# A nanobody against a pentapeptide repeat protein

A phenylalanine stands out as the only aromatic residue in a stretch of loops on the target, a pentapeptide repeat-containing protein from an unclassified Thermosynechococcus. The binder is a nanobody directed at those loops.

Target sequence: MRQLLETRQCPNCDLRGANLMDANLFKANLAGANLEGAYLAGANLFGANLERANLNRASLYLAILVNANLAGAQLVGTRLTLTNLVNANLSGANLENAVMKGANMIDVDLTAANLKGADLDRANLSGANLRQTIFDRPPSP

Starting nanobody: QVQLQESGGGLVQAGGSLRLSCAASGSSVSTSIMTWYRQAPGKQREWVATMTSSGTINYASSVEGRFTLSRDNAKNTVYLQMNSLKPEDTAVYYCNLKRGKDSYWGQGTQVTVSS

Folding the sequences together gives this model.
Amino acid sequence: MRQLLETRQCPNCDLRGANLMDANLFKANLAGANLEGAYLAGANLFGANLERANLNRASLYLAILVNANLAGAQLVGTRLTLTNLVNANLSGANLENAVMKGANMIDVDLTAANLKGADLDRANLSGANLRQTIFDRPPSP
Amino acid sequence: QVQLQESGGGLVQAGGSLRLSCAASGSSVSTSIMTWYRQAPGKQREWVATMTSSGTINYASSVEGRFTLSRDNAKNTVYLQMNSLKPEDTAVYYCNLKRGKDSYWGQGTQVTVSS
């Protein structure tokens, strides 16, 4: 925790359940970090590198993730209500059962992302890249 | 109570055209994410095209330039116009409506493209 807040460098760190509410994580390097169950509400993650990070069940209410790299991240059951994801890279991310109510996802890259069971109520997907995005499987004949 | 009814499938010669329809009741296509998938016998499901509520459209590379997704809000219906059809487009085509957390499927409509 101290390393992250002082240097904004914490690749592959164990941050499970960390209290990072309102933290200044501008352009932080969190690649591969374990943020499972972390509290990130209101955090500034503008331009942060979260590539392949584990954010399962984390809370990101009102967090700023503009221009963030979340490629290949695990976001299962993650709370992204009203999160600002403009121009974020979520390609290949696992967002199964994520809650994204009212999220700002303008120009987001969701190429090949898994959105099975995700709640996109009132999410703004204008300009989003949804190529190969998985929402659900068709029923078997 | 949301129901989707696909129609417009059939048998067509290679190079031909078909227009698939997905008529919705119980939910509005204009406020939903509307997606077409297809599944050929013995193959995994393949994403074809998606339209967001804002009207942003994405196509699979295998159909881009040949297929056109549109909607008619007054009829609560989305259309998939399929031109320059190839035998590899043969599949059951499924419409999906996603609103919030909920996802709804039609029964599918068969498209068969003969060489």

All structures and outcomes here come from computation, not experiment. Residues are numbered sequentially along each chain, without an antibody numbering scheme. Each variant is built on and compared with the template, the best design so far.

## The binder's CDR loops

Q: The binder's Thr52 rests on target Leu125, and its Ser54 hydrogen-bonds to Ser126. How do T52H and S54H alter the interaction?

A: The predicted interaction is greatly diminished, and no reliable binding pose emerges. Neighboring histidine rings may crowd this part of CDR2, though either alone could be responsible.

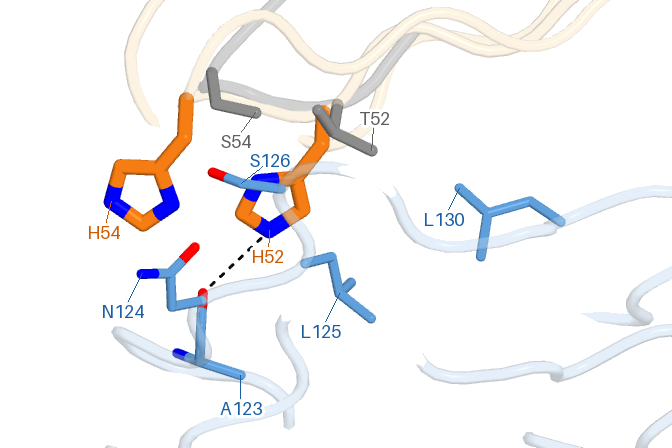
T52H and S54H by target residues Ala123 to Ser126 and Leu130, with old side chains gray, new ones orange and target residues blue. Each close-up shows one of several predicted models, with close polar atoms joined by dashes; the text goes by what most predictions agree on, which may be fewer bonds.

Q: The backbone of binder Tyr59 hydrogen-bonds to target Arg131, and Lys101 lies against Asp119. What do Y59D and K101W mean for binding?

A: They severely impair predicted binding, leaving the pose uncertain. Tryptophan removes a positive charge beside the acidic Asp119, while aspartate might unsettle the strand that meets Arg131.

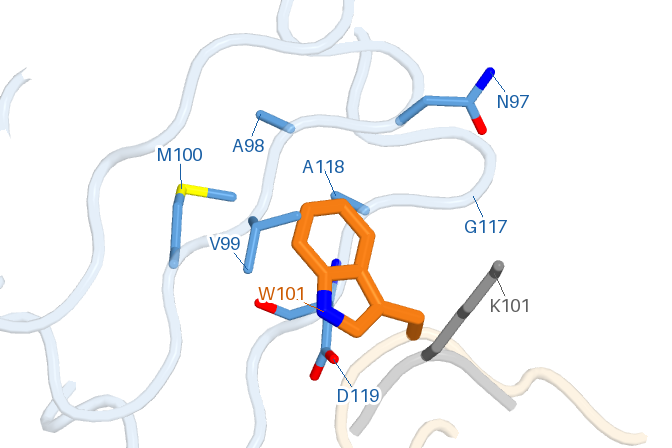
K101W laid onto the earlier design's pose, near target Asn97 to Met100 and Gly117 to Asp119.

Q: Binder Thr35 only grazes the target's phenylalanine, Phe135, and Thr52 contacts Leu125. What do T35L and T52V do?

A: They greatly enhance modelled binding, and this variant becomes the template. Leu35 packs against Phe135, and Val52 stays on Leu125. Both mutations replace a hydroxyl-bearing side chain with pure hydrocarbon, which probably suits these nonpolar partners.

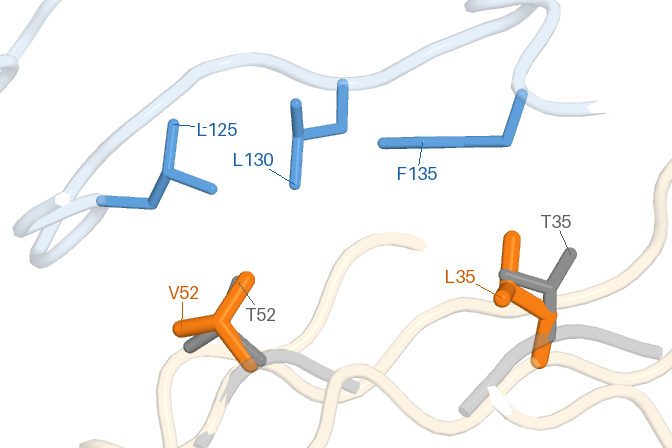
T35L and T52V with target Leu125, Leu130 and Phe135.

## The target's backbone and Phe135

Q: Binder Asn58 hydrogen-bonds to the backbone of target Ala128 and Leu130, and Gly100 pairs backbone to backbone with Leu120. With N58I and G100V, would the binder be poorer?

A: Yes, far poorer in the prediction, with no dependable pose. Isoleucine lacks asparagine's hydrogen-bonding amide, and valine may not fit where glycine brings the backbones together.

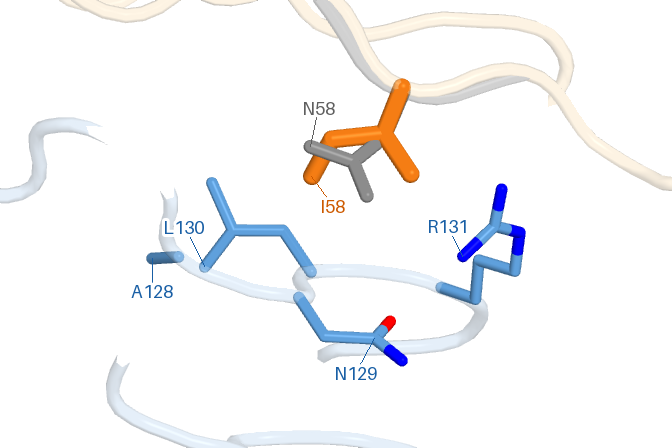
N58I laid onto the earlier design's pose, beside target Ala128 to Arg131.

Q: Besides its hydrogen bonds, binder Asn58 packs against target Asn129 and Leu130. How does N58F alone alter the interaction?

A: The computed interaction is greatly diminished, and the binder cannot be placed with confidence. This single mutation singles out position 58, where a ring apparently cannot replace an amide that bonds to the target's backbone.

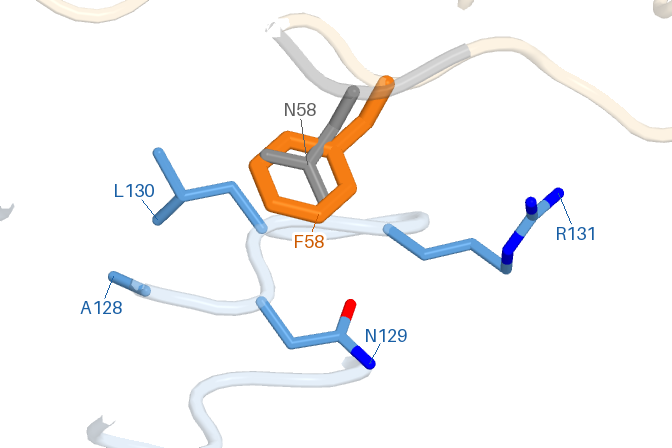
N58F beside target Ala128 to Arg131.

Q: Binder Leu35 packs against target Phe135, while Ile57 makes no lasting contact. What do L35T and I57T mean for binding?

A: They impair predicted binding. Thr35 hardly reaches Phe135, and Thr57 still has no steady partner. Lost packing on the ring is the likelier cause, although an indirect effect of I57T remains possible.

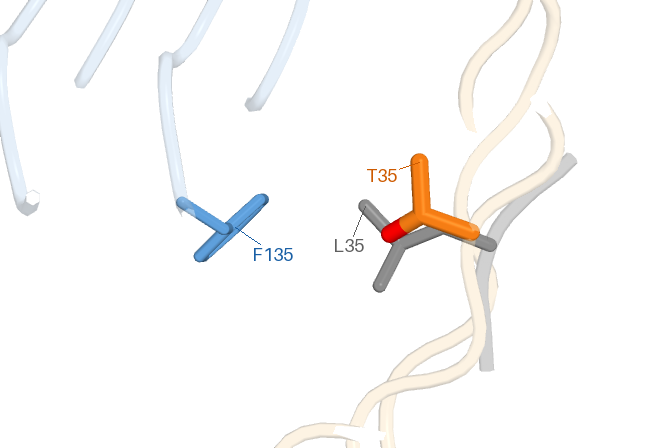
L35T next to target Phe135.

Q: Binder Ile33 also leans on target Phe135, and Gly100 bonds to the backbone of Leu120. What do I33K and G100F do?

A: They sharply impair modelled binding, and no convincing pose is found. Lysine brings charge to a nonpolar contact, and phenylalanine may obstruct the backbone pairing, as suspected for valine.

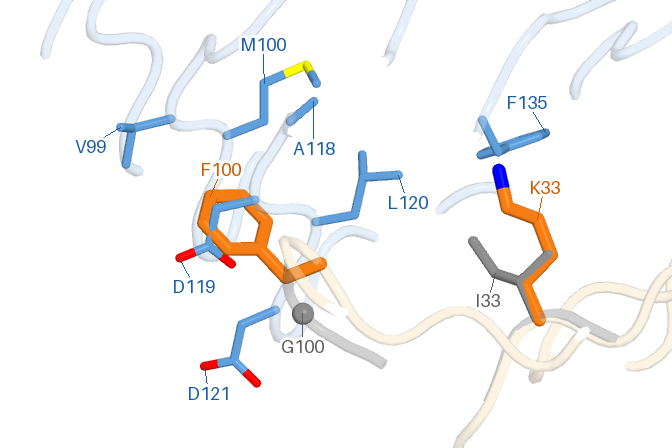
I33K and G100F laid onto the earlier design's pose, near target Val99, Met100, Ala118 to Asp121 and Phe135.

## Around target Ser126 and Asp136

Q: Binder Ser54 hydrogen-bonds to target Ser126. With S54Q, would the binder be poorer?

A: No, it is predicted to be better, and this variant becomes the template. Gln54 hydrogen-bonds to the backbone of Ala123 and Leu125 and packs against Asn124 and Ser126. Binder Asn58 also gains contact with Arg131. Glutamine's flexible arm seems to reach backbone groups that serine cannot, and that a rigid histidine might miss.

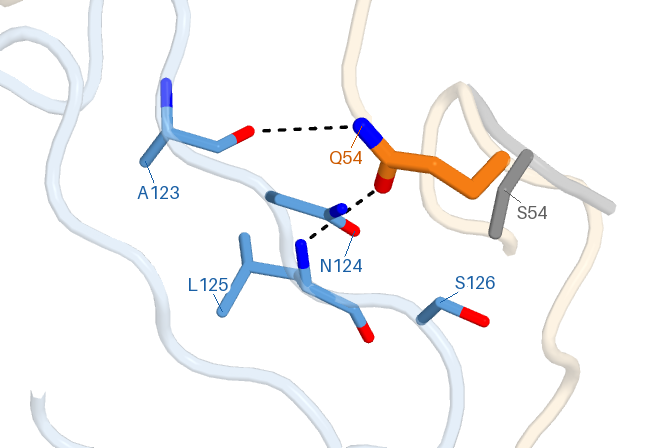
S54Q with target Ala123 to Ser126.

Q: Binder Gln54 bonds to the backbone of target Ala123 and Leu125, while Lys98 bonds to that of Ala118 and touches Phe135. How do Q54S and K98F alter the interaction?

A: The predicted interaction is greatly diminished. Ser54 falls back on Ser126, Phe98 packs against Leu120 and Phe135 without the Ala118 bond, and binder Ile33 loses contact with Leu125. The drop exceeds the earlier gain from glutamine, suggesting that K98F also costs something.

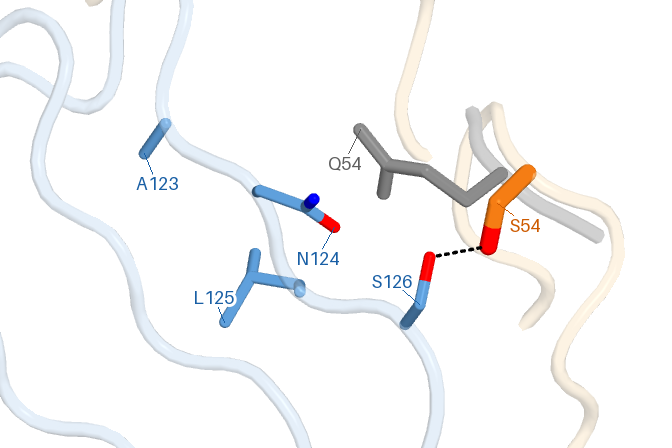
Q54S with target Ala123 to Ser126.

Q: Binder Leu35 contacts target Phe135, and Ser103 hydrogen-bonds to Asp136. What do L35Y and S103N mean for binding?

A: They impair computed binding. Tyr35 keeps the Phe135 contact and adds a hydrogen bond to the backbone of Asp136, while Asn103 retains serine's contacts. In the binder's framework, Tyr94 gains target Pro138, Trp105 gains Arg137, and Arg45 loses Pro139. These contacts do not readily explain the decline.

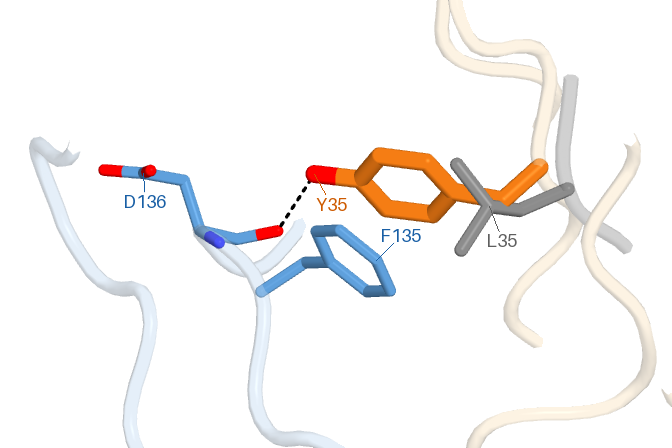
L35Y beside target Phe135 and Asp136.

## Around target Leu130 and Leu125

Q: Binder Thr50 just brushes target Leu130 and Phe135, and Ser103 bonds to Asp136. What do T50N and S103Y do?

A: They enhance predicted binding, and this variant becomes the template. Asn50 packs against Leu130 and hydrogen-bonds to its backbone, and binder Val52 now touches Leu130 too. Tyr103 gives up the hydrogen bond but lies against Phe135 and Asp136. The new backbone bond, the aromatic packing or both may account for the gain.

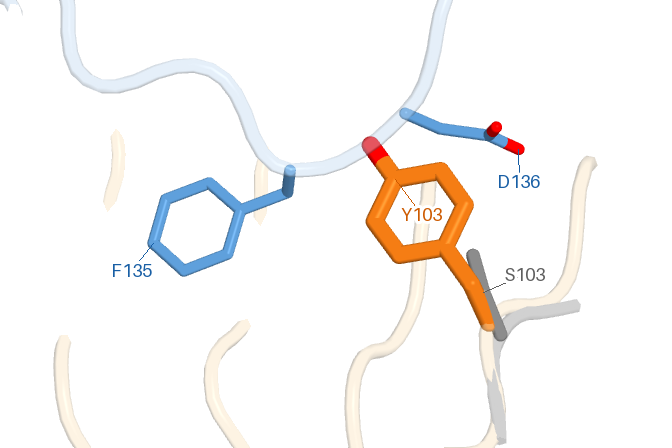
S103Y beside target Phe135 and Asp136.

Q: Binder Asn58 engages target Ala128 to Arg131, and Lys101 touches Asp119. With N58F and K101M, would the binder be poorer?

A: Yes, it is expected to be much poorer, and its pose is unresolved. N58F alone was similarly damaging on an earlier template, so this says little about methionine at 101.

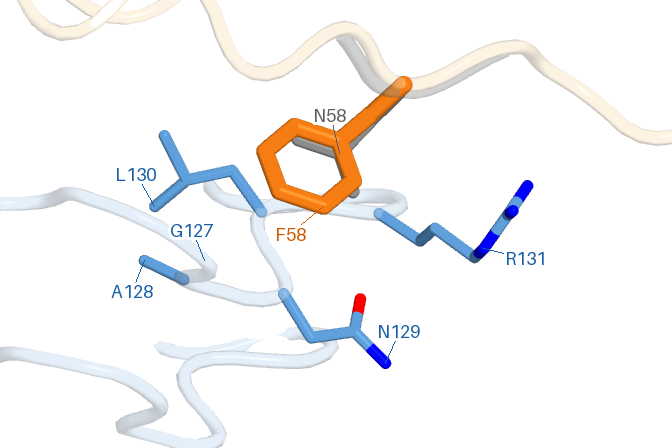
N58F laid onto the earlier design's pose, beside target Gly127 to Arg131.

Q: Binder Leu35 packs on target Phe135, and Asn50 bonds to the backbone of Leu130. How do L35I and N50S alter the interaction?

A: The modelled interaction is diminished. Ile35 still meets Phe135, but Ser50 scarcely reaches Leu130, and binder Lys98 loses contact with Phe135. Serine, like threonine, seems too short for the backbone bond, though isoleucine's different branching may contribute.

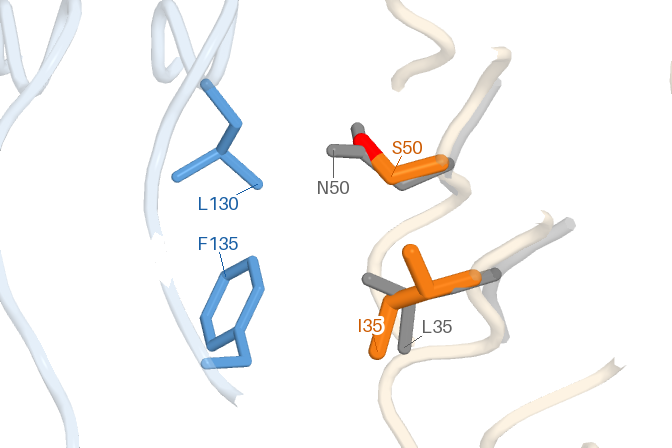
L35I and N50S with target Leu130 and Phe135.

Q: Binder Ile33 touches target Leu125 and Phe135, and Asn58 bonds to the backbone of Ala128 and Leu130. What do I33M and N58G mean for binding?

A: They severely impair predicted binding, and no trustworthy pose results. Glycine cannot crowd the site, so the missing amide, rather than bulk, may be the common problem at 58. Methionine's share is unknown.

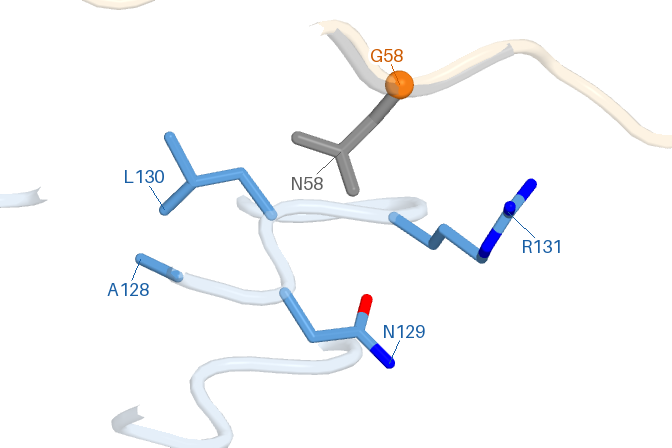
N58G laid onto the earlier design's pose, beside target Ala128 to Arg131.

Q: Binder Ile33 lies against target Leu125 and Phe135, and Gln54 engages Ala123 to Ser126. What do I33F and Q54S do?

A: They greatly impair computed binding. Phe33 adds contact with Leu120, but Ser54 bonds only to Ser126. Binder Lys98 gains Leu120 and Trp105 gains Pro138, while Asn50 and Val52 lose their packing on Leu130. Beyond the loss of glutamine's bonds, the larger ring may nudge CDR2 out of place.

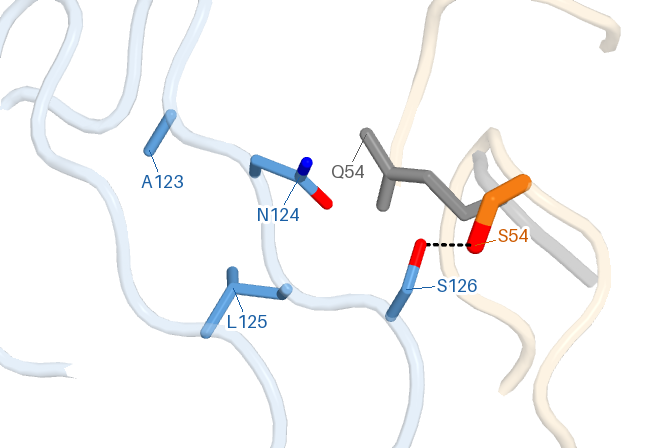
Q54S with target Ala123 to Ser126.

## What the target wants from a binder

The best design carries T35L, T50N, T52V, S54Q and S103Y. It is predicted to bind far better than the starting nanobody, and its interface is modelled with confidence.

Final nanobody: QVQLQESGGGLVQAGGSLRLSCAASGSSVSTSIMLWYRQAPGKQREWVANMVSQGTINYASSVEGRFTLSRDNAKNTVYLQMNSLKPEDTAVYYCNLKRGKDYYWGQGTQVTVSS

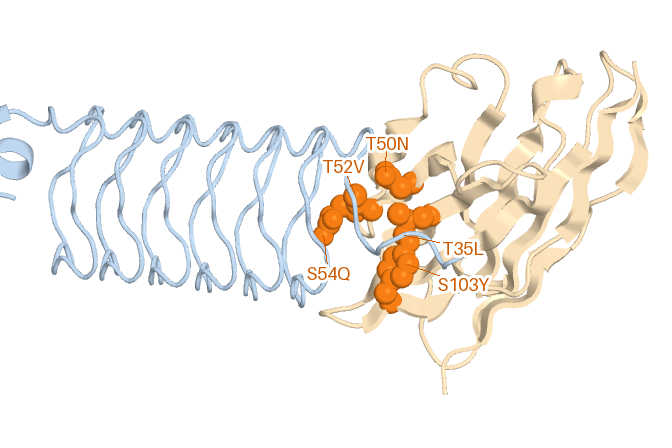
The final complex, with the target pale blue, the binder pale orange and side chains that differ from the start as orange spheres.

The predictions favor nonpolar cover for target Phe135, Leu125 and Leu130, supplied by binder Ile33, Leu35 and Val52, with the ring of Tyr103 also against Phe135. They also favor amides that reach the target's backbone: Asn50, Gln54 and Asn58. The evidence is clearest at 54 and 58, each of which was mutated alone.

The favored design keeps Gly100 for backbone pairing with target Leu120, Lys98 for the bond to Ala118, and Lys101 beside Asp119, although these were only changed alongside other positions. Binder Thr56 bonds to target Gly127, Trp47, Tyr59 and Glu64 gather around Arg131, and Trp105 meets Asp136 and Pro139.

The predictions argue against removing the amide at 58 or shortening 54 to serine. More tentatively, they disfavor short side chains at 35 and 50, charge at 33, bulk at 100, and aromatic rings at 33, 35, 52 or 98, even where a ring adds contacts.